# Side-chain swaps in a minibinder against a PadR family regulator

The target is a bacterial PadR family transcriptional regulator.

Target sequence: MIDMPISSRYNTVMDKTKASKEYLQGIPELLILRLLQSREMYGYEIVQSIKLETRGAIEFREGVIYPLLHSLHSKRLLAIRRAKVRGRERVYYRLTKAGLKRLNSKVADWNMVVDAVRGVLHGESAGDAHAAP

Starting binder sequence: SAEEALKELKELVKKVSKELRKYNTEKAKELIFIIQDMLSSGELNIEIESEEEAEEKIKSQAKTVKKLFKEFMKEEAKQ

Here is the predicted structure of the unmutated complex.
Amino acid sequence: MIDMPISSRYNTVMDKTKASKEYLQGIPELLILRLLQSREMYGYEIVQSIKLETRGAIEFREGVIYPLLHSLHSKRLLAIRRAKVRGRERVYYRLTKAGLKRLNSKVADWNMVVDAVRGVLHGESAGDAHAAP
Amino acid sequence: SAEEALKELKELVKKVSKELRKYNTEKAKELIFIIQDMLSSGELNIEIESEEEAEEKIKSQAKTVKKLFKEFMKEEAKQ
Repeated sequence: MIDMPISSRYNTVMDKTKASKEYLQGIPELLILRLLQSREMYGYEIVQSIKLETRGAIEFREGVIYPLLHSLHSKRLLAIRRAKVRGRERVYYRLTKAGLKRLNSKVADWNMVVDAVRGVLHGESAGDAHAAP
Repeated sequence: SAEEALKELKELVKKVSKELRKYNTEKAKELIFIIQDMLSSGELNIEIESEEEAEEKIKSQAKTVKKLFKEFMKEEAKQ
């Protein structure tokens, strides 16, 4: 008859990381570009999506995200569209062709670095080195 | 409080927008849109976040609005 608490099912490690800024350099831009590859988003939505999609492990505040959105737009890596939704101004950002090229380059660089560092930290199994093609 | 911080952000955005409108340039117009969107984000923070979190985020946004305006003014002074 006694029910288990439902809250025990949501064991989320939720904290804003305060890790060294060297490890976080460039990460907000990478995440913004990746999120906008999926669809256009407004600024608050981008802030919340980073937190939600990293399961709370990474959070950047509006004070970090908005200046970066402004910078990316001024570099023509993003385009904007205005809308008013329920009486509130919204600026929707979308990825341009140049922005997509920037994203692809940054993802490739990120994957290369992660693979290299992971190899040192955890070692490669013998099979991984010769798997394929 | 978060409400007091929001009131201050609203007043700041109002003042900065008024100053930016004097330039009638695409850069100024786009900056107005961005800071108005930031105000809207502050309103959402009040609705969704805890009092302490909302206040902290809104104060950070006010600081960012000031920073963006100062940078705009510096660029205009060079012209």

All structures here are predicted, and every outcome is computed from the modelled interface rather than measured.

## E53Q

The binder swap E53Q leaves the ranking about level. Neither side chain at this helix 3 position holds a steady target contact, which may explain the tolerance. The starting design remains the running best.

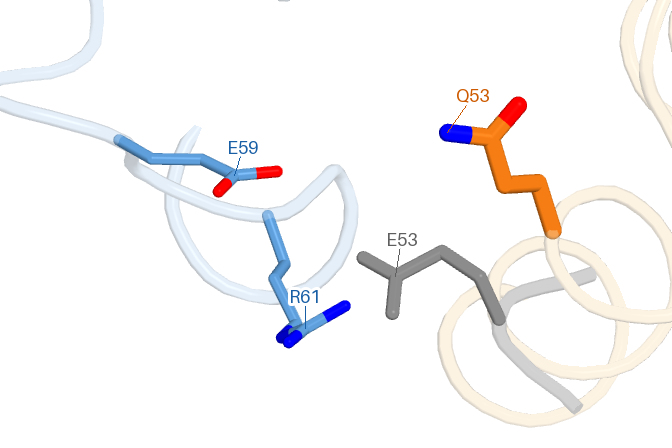
E53Q is shown with the old side chain gray, the new one orange, and target E59 and R61 blue. Each close-up shows one of several predicted models, with close polar atoms joined by dashes; only those that persist from model to model count as bonds in the text.

## D37S

With D37S, computed binding goes down sharply. Binder D37, on helix 2, lies against target Y66, R90 and V91 and hydrogen-bonds to the V91 backbone. The variant has no reliable placement, perhaps because serine lacks the carboxylate's reach and charge.

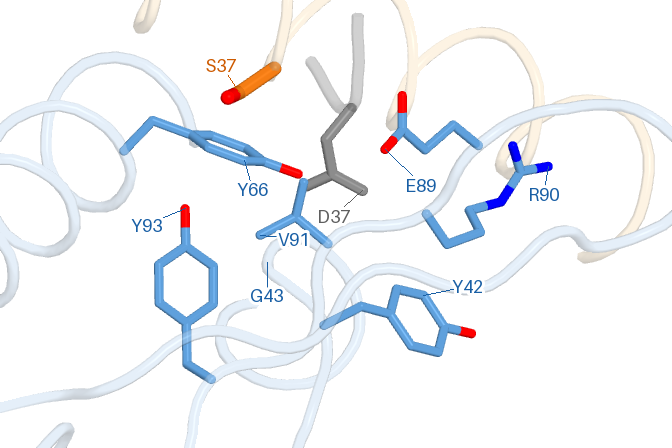
D37S is shown with target Y66, R90 and V91.

## E47Y

The E47Y variant ranks lower. Binder E47 forms a salt bridge with target R88, which neutral tyrosine cannot reproduce. That loss is a plausible cause, though the new pose is uncertain.

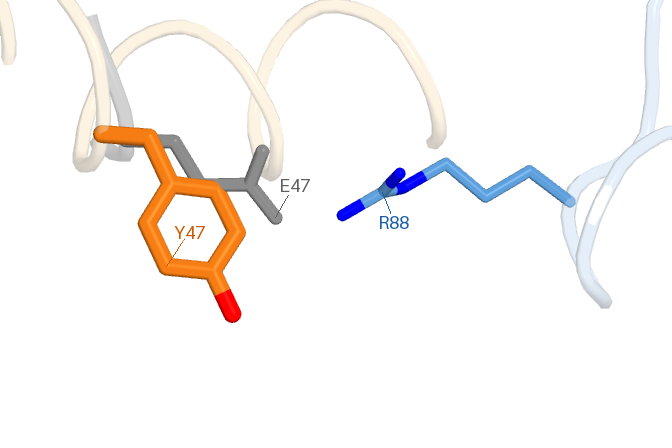
E47Y is overlaid on the earlier pose beside target R88.

## N45W and I48M

Together, N45W and I48M bring computed binding down. Binder N45 hydrogen-bonds to target E62, and binder I48 rests on target Y44. The variant cannot be placed confidently, and neither swap can be blamed alone.

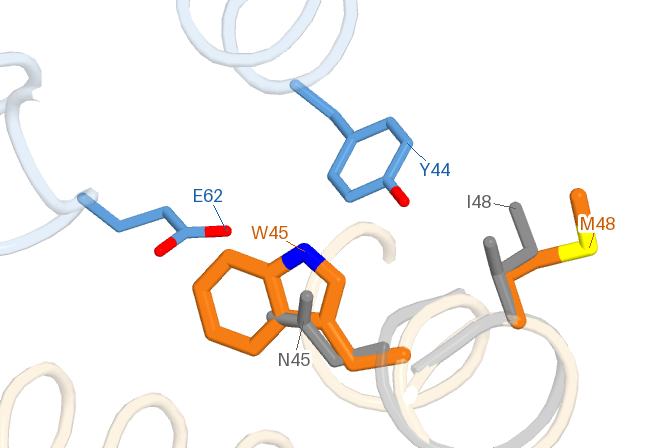
N45W and I48M are overlaid on the earlier pose near target Y44 and E62.

## S41I

S41I ranks far lower. The binder's small serine fits against target Y44 and Y66 and hydrogen-bonds to E62. Isoleucine removes the hydroxyl and adds branched bulk, either of which could explain why no convincing pose emerges.

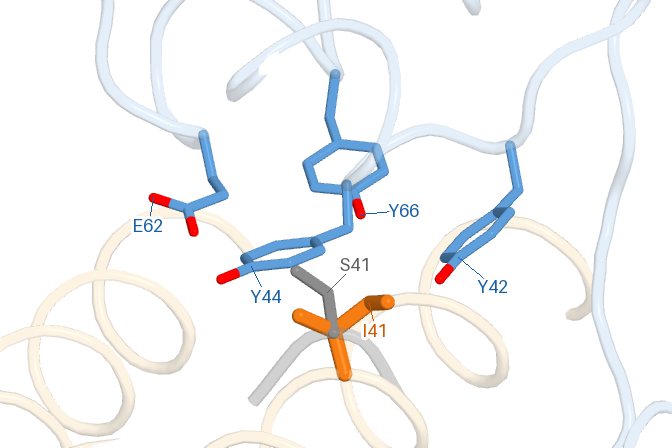
S41I is shown among target Y44, E62 and Y66.

## I34L and Q61Y

With I34L and Q61Y, computed binding goes up substantially. Binder I34 touches target H70, whereas leucine also reaches Y66. At binder position 61, tyrosine keeps glutamine's contact with target E62 and likewise adds Y66.

Elsewhere, binder S41 gains a hydrogen bond to target R90 and binder L68 meets target P67, while binder E43 loses its salt bridge to target R88. Fuller packing around the target's Y66 ring may drive the gain, but the credit belongs to the pair. Both swaps enter the running best.

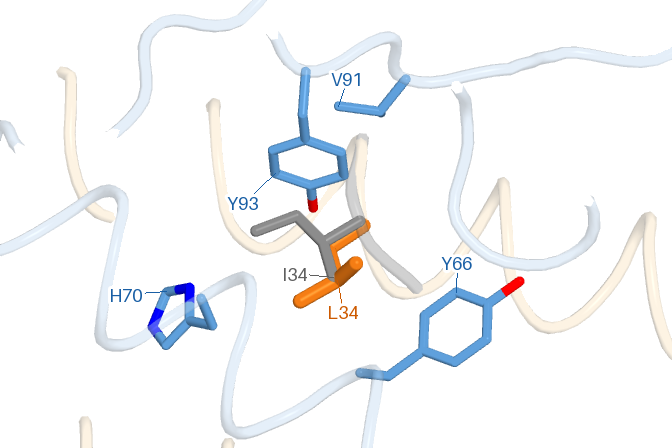
I34L is shown with target Y66, H70, V91 and Y93.

## K57T

K57T sends computed binding far down. Both side chains touch target E62, but threonine has no positive charge to complement it. Binder D37 also loses packing against target R90, and binder S41 its hydrogen bond there, suggesting that the effect spreads to helix 2.

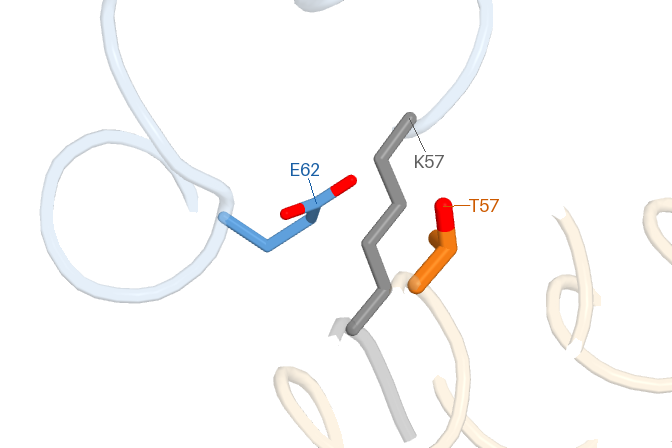
K57T is shown beside target E62.

## F33L and L68F

The variant carrying F33L and L68F ranks lower. Binder position 33 still meets target R82, and position 68 still meets target P67 and H70, so the contacts do not explain the decline.

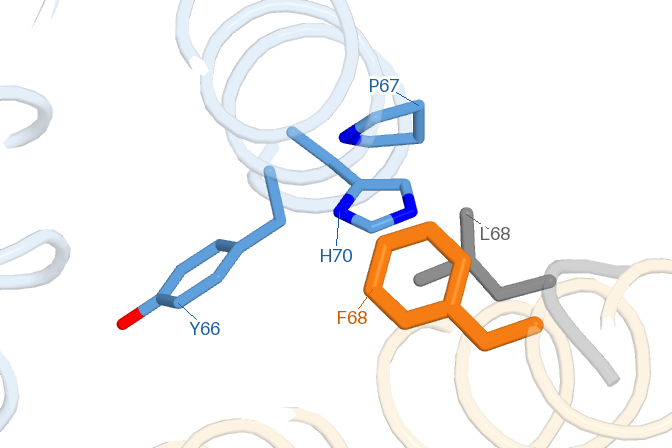
L68F is shown with target Y66, P67 and H70.

## L31F

Computed binding goes down steeply with L31F. Binder L31 only grazes target H70, and phenylalanine finds no lasting partner. Binder D37, S40 and S41 lose contacts with target R88 or R90, so the larger ring may disturb how helix 2 sits.

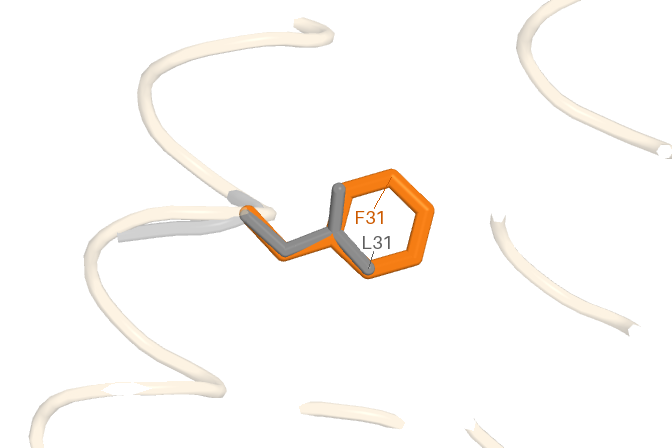
L31F is shown with the old binder overlaid on the new pose.

## S41D

S41D ranks far below the running best. There, binder S41 touches target Y44 and hydrogen-bonds to Y66 and R90. Aspartate, like isoleucine, leaves the pose unresolved, suggesting that this site prefers a small, neutral hydrogen-bonding group.

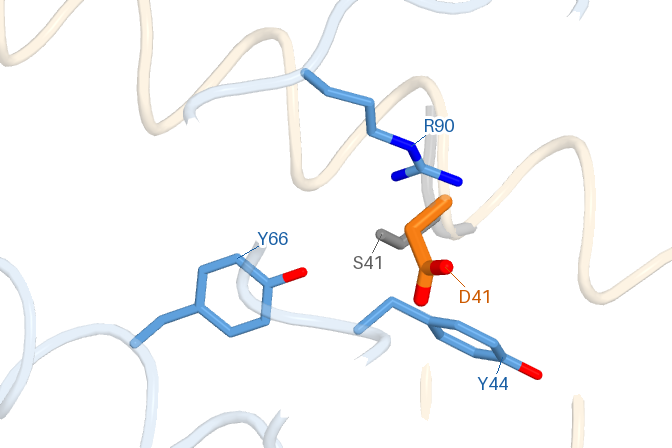
S41D is overlaid on the earlier pose with target Y44, Y66 and R90.

## D37E and S60Y

Combining D37E with S60Y takes computed binding far down. At binder position 37, glutamate trades the salt bridge with target R90 for packing on Y66 and hydrogen bonds to H70 and Y93. Binder S60 only brushes target G63, whereas tyrosine bonds to that backbone and leans on target R61. The pose shifts, and the new contacts apparently fail to repay those lost.

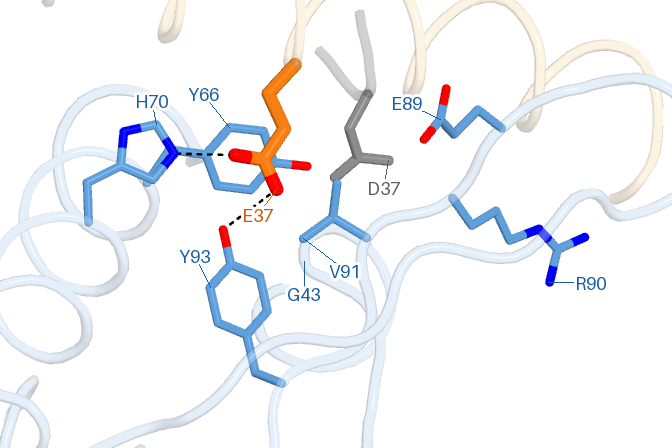
D37E is shown with target Y66, H70, R90 and Y93.

## L44I and E53L

L44I with E53L ranks much lower. Binder position 44 keeps target Y44 but exchanges R88 for R90, while position 53 still has no steady partner. The hydrogen bond from binder S41 to target R90 disappears, as does packing between binder K57 and target E62. These losses may matter, though neither swap is isolated.

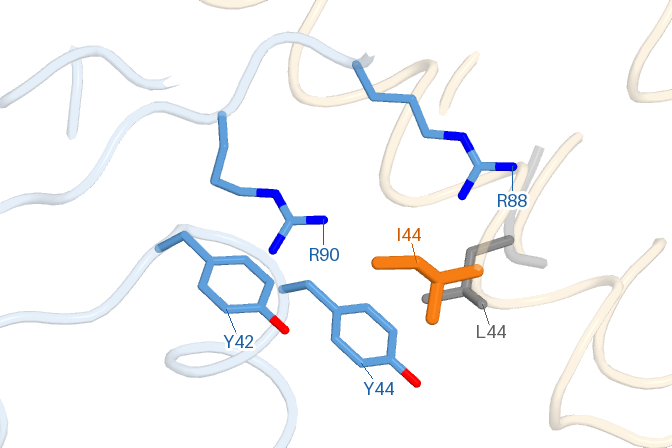
L44I is shown with target Y44, R88 and R90.

## D37A

D37A drives computed binding far down. Alanine cannot replace the binder's salt bridge to target R90, and no dependable pose results. As with serine, removing the carboxylate appears costly.

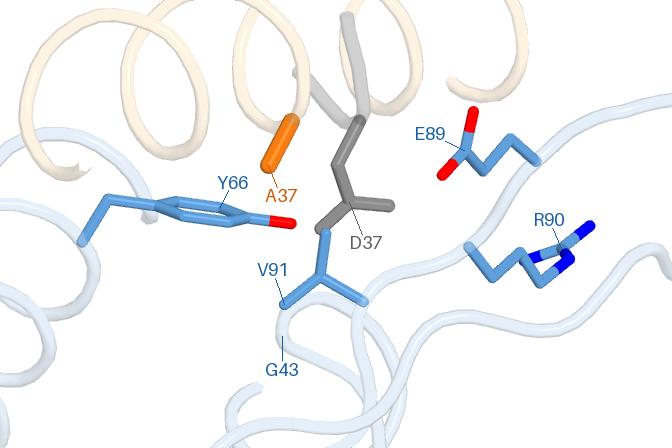
D37A is shown with target Y66, R90 and V91.

## E47Y and I48V

The pairing of E47Y and I48V ranks far lower. It removes the binder's E47 charge opposite target R88 and shortens a residue that just reaches target Y44. The pose is uncertain. The result agrees with E47Y alone, but the changed background leaves valine's share unknown.

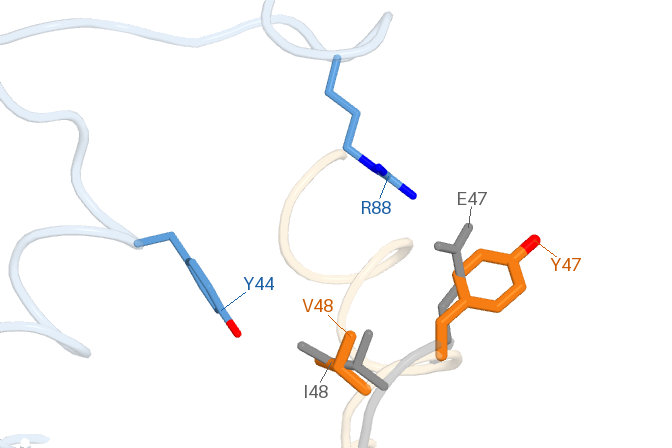
E47Y and I48V are overlaid on the earlier pose near target Y44 and R88.

## Y61M

Computed binding goes up with Y61M. Methionine keeps the contact with target E62 and gives up Y66. Binder D37 now packs against target Y66 and V91 instead of R90, and binder S41 trades a hydrogen bond to target Y66 for one to E62. A flexible chain may let these residues settle better. M61 joins L34 in the running best.

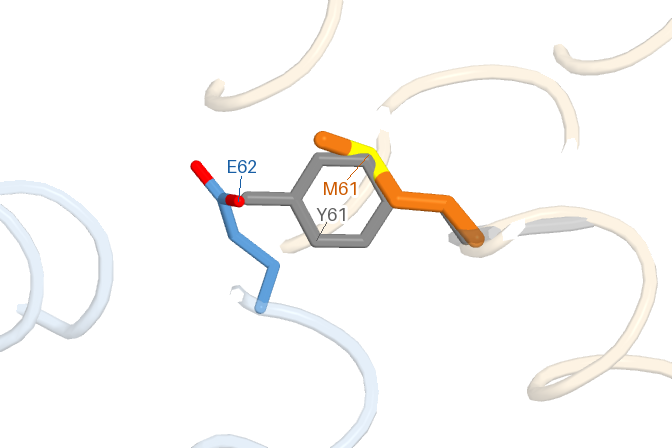
Y61M is shown beside target E62, with the old binder overlaid on the new pose.

## L44D

The L44D variant ranks higher. Aspartate preserves leucine's packing against target Y44 and adds salt bridges to R88 and R90. Charge complementarity probably explains the gain: a position occupied by a hydrophobic residue can suit an acid when arginines are within reach. D44 is carried forward.

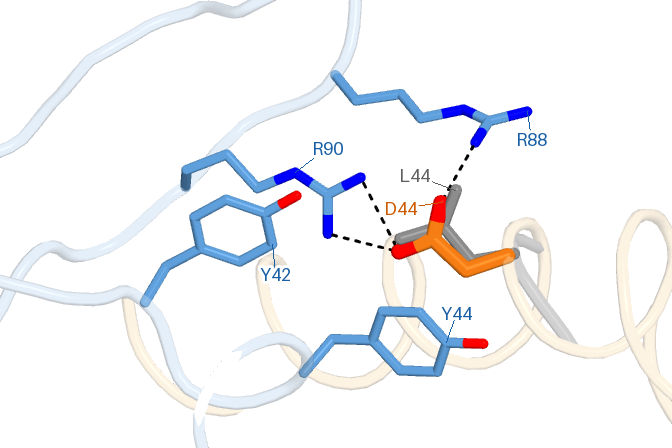
L44D is shown with target Y44, R88 and R90.

## L68F

On its own, L68F leaves computed binding essentially unchanged. The binder's leucine skims target P67 and H70, while phenylalanine packs against both and Y66. Binder D37 loses its hydrogen bond to the target V91 backbone, possibly offsetting that packing. The running best keeps L68.

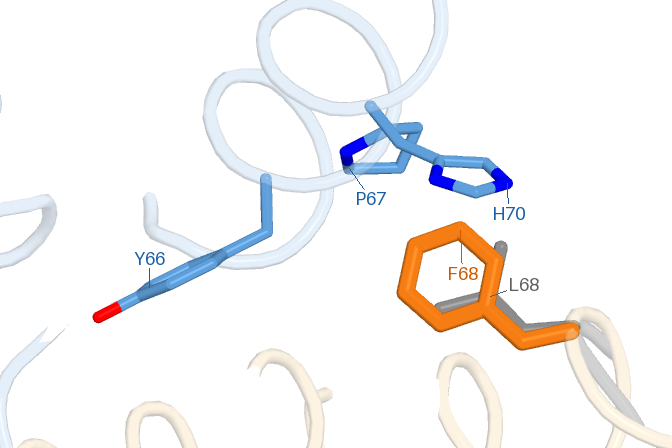
L68F is shown beside target Y66, P67 and H70.

## N45M and E56A

With N45M and E56A, the ranking holds about steady. Binder position 45 trades a hydrogen bond to target E62 for packing on Y44 and E62, while alanine removes a salt bridge to target R61. The effects may cancel, or both may be small. Neither swap is kept.

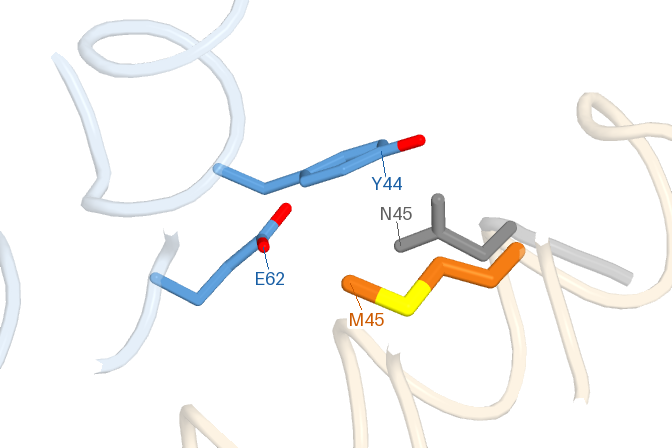
N45M is shown with target Y44 and E62.

## M38Q and T64N

M38Q plus T64N ranks far lower. Binder position 38 still touches target Y66, but position 64 goes from packing against target G63 and P67 to only glancing contacts. Binder L34 and D37 lose their packing on target Y66, and the bridge from D37 to target R90 breaks. Polar amides may suit this patch poorly, though their effects cannot be separated.

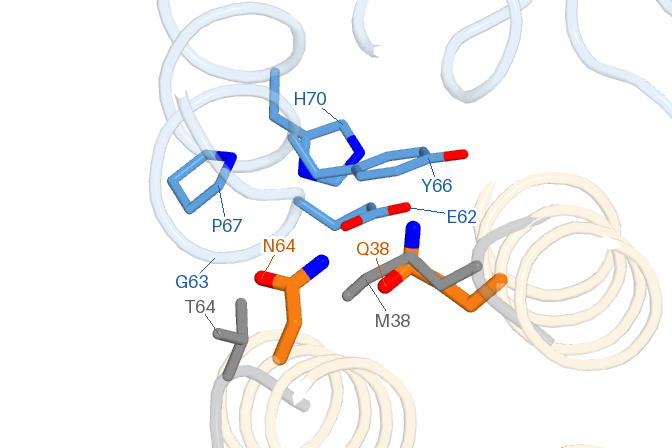
M38Q and T64N are shown with target G63, Y66, P67 and H70.

## The final design: I34L, L44D and Q61M

The best design overall carries I34L, L44D and Q61M, the last reached by way of tyrosine. It ranks far higher than the start, and its interface is predicted with confidence.

Final binder sequence: SAEEALKELKELVKKVSKELRKYNTEKAKELIFLIQDMLSSGEDNIEIESEEEAEEKIKSMAKTVKKLFKEFMKEEAKQ

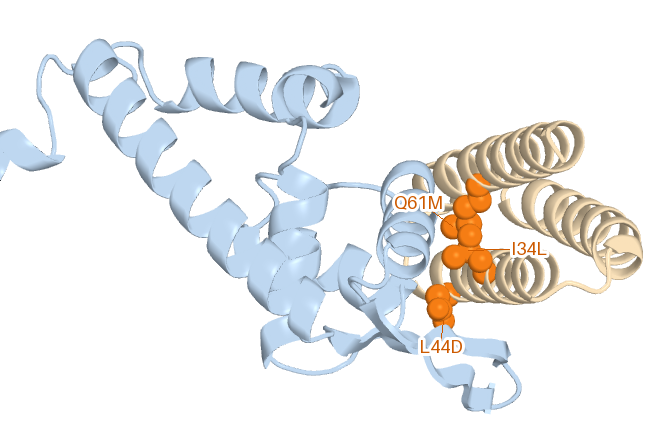
The final complex shows the target in pale blue and the binder in pale orange, with side chains changed by I34L, L44D and Q61M as orange spheres.

## What this target wants from a binder

The predictions favor acids on binder helix 2 facing target R88 and R90. Binder D37 pairs with target R90 and bonds to the V91 backbone, binder E43 and E47 pair with target R88, and binder D44 reaches both arginines. Among these acids, position 41 does best with small, neutral serine.

Around target Y66, P67 and H70, the favored design packs with binder L34, M38 and T64, although the evidence for these comes from paired swaps. Opposite target E62, the predictions prefer lysine to threonine at binder position 57, and flexible methionine to tyrosine at 61.

They disfavor removing the binder's carboxylate at 37 or 47, adding branched bulk or negative charge at 41, and placing phenylalanine at 31. Extra contacts alone, as with binder F68, do not ensure higher computed binding.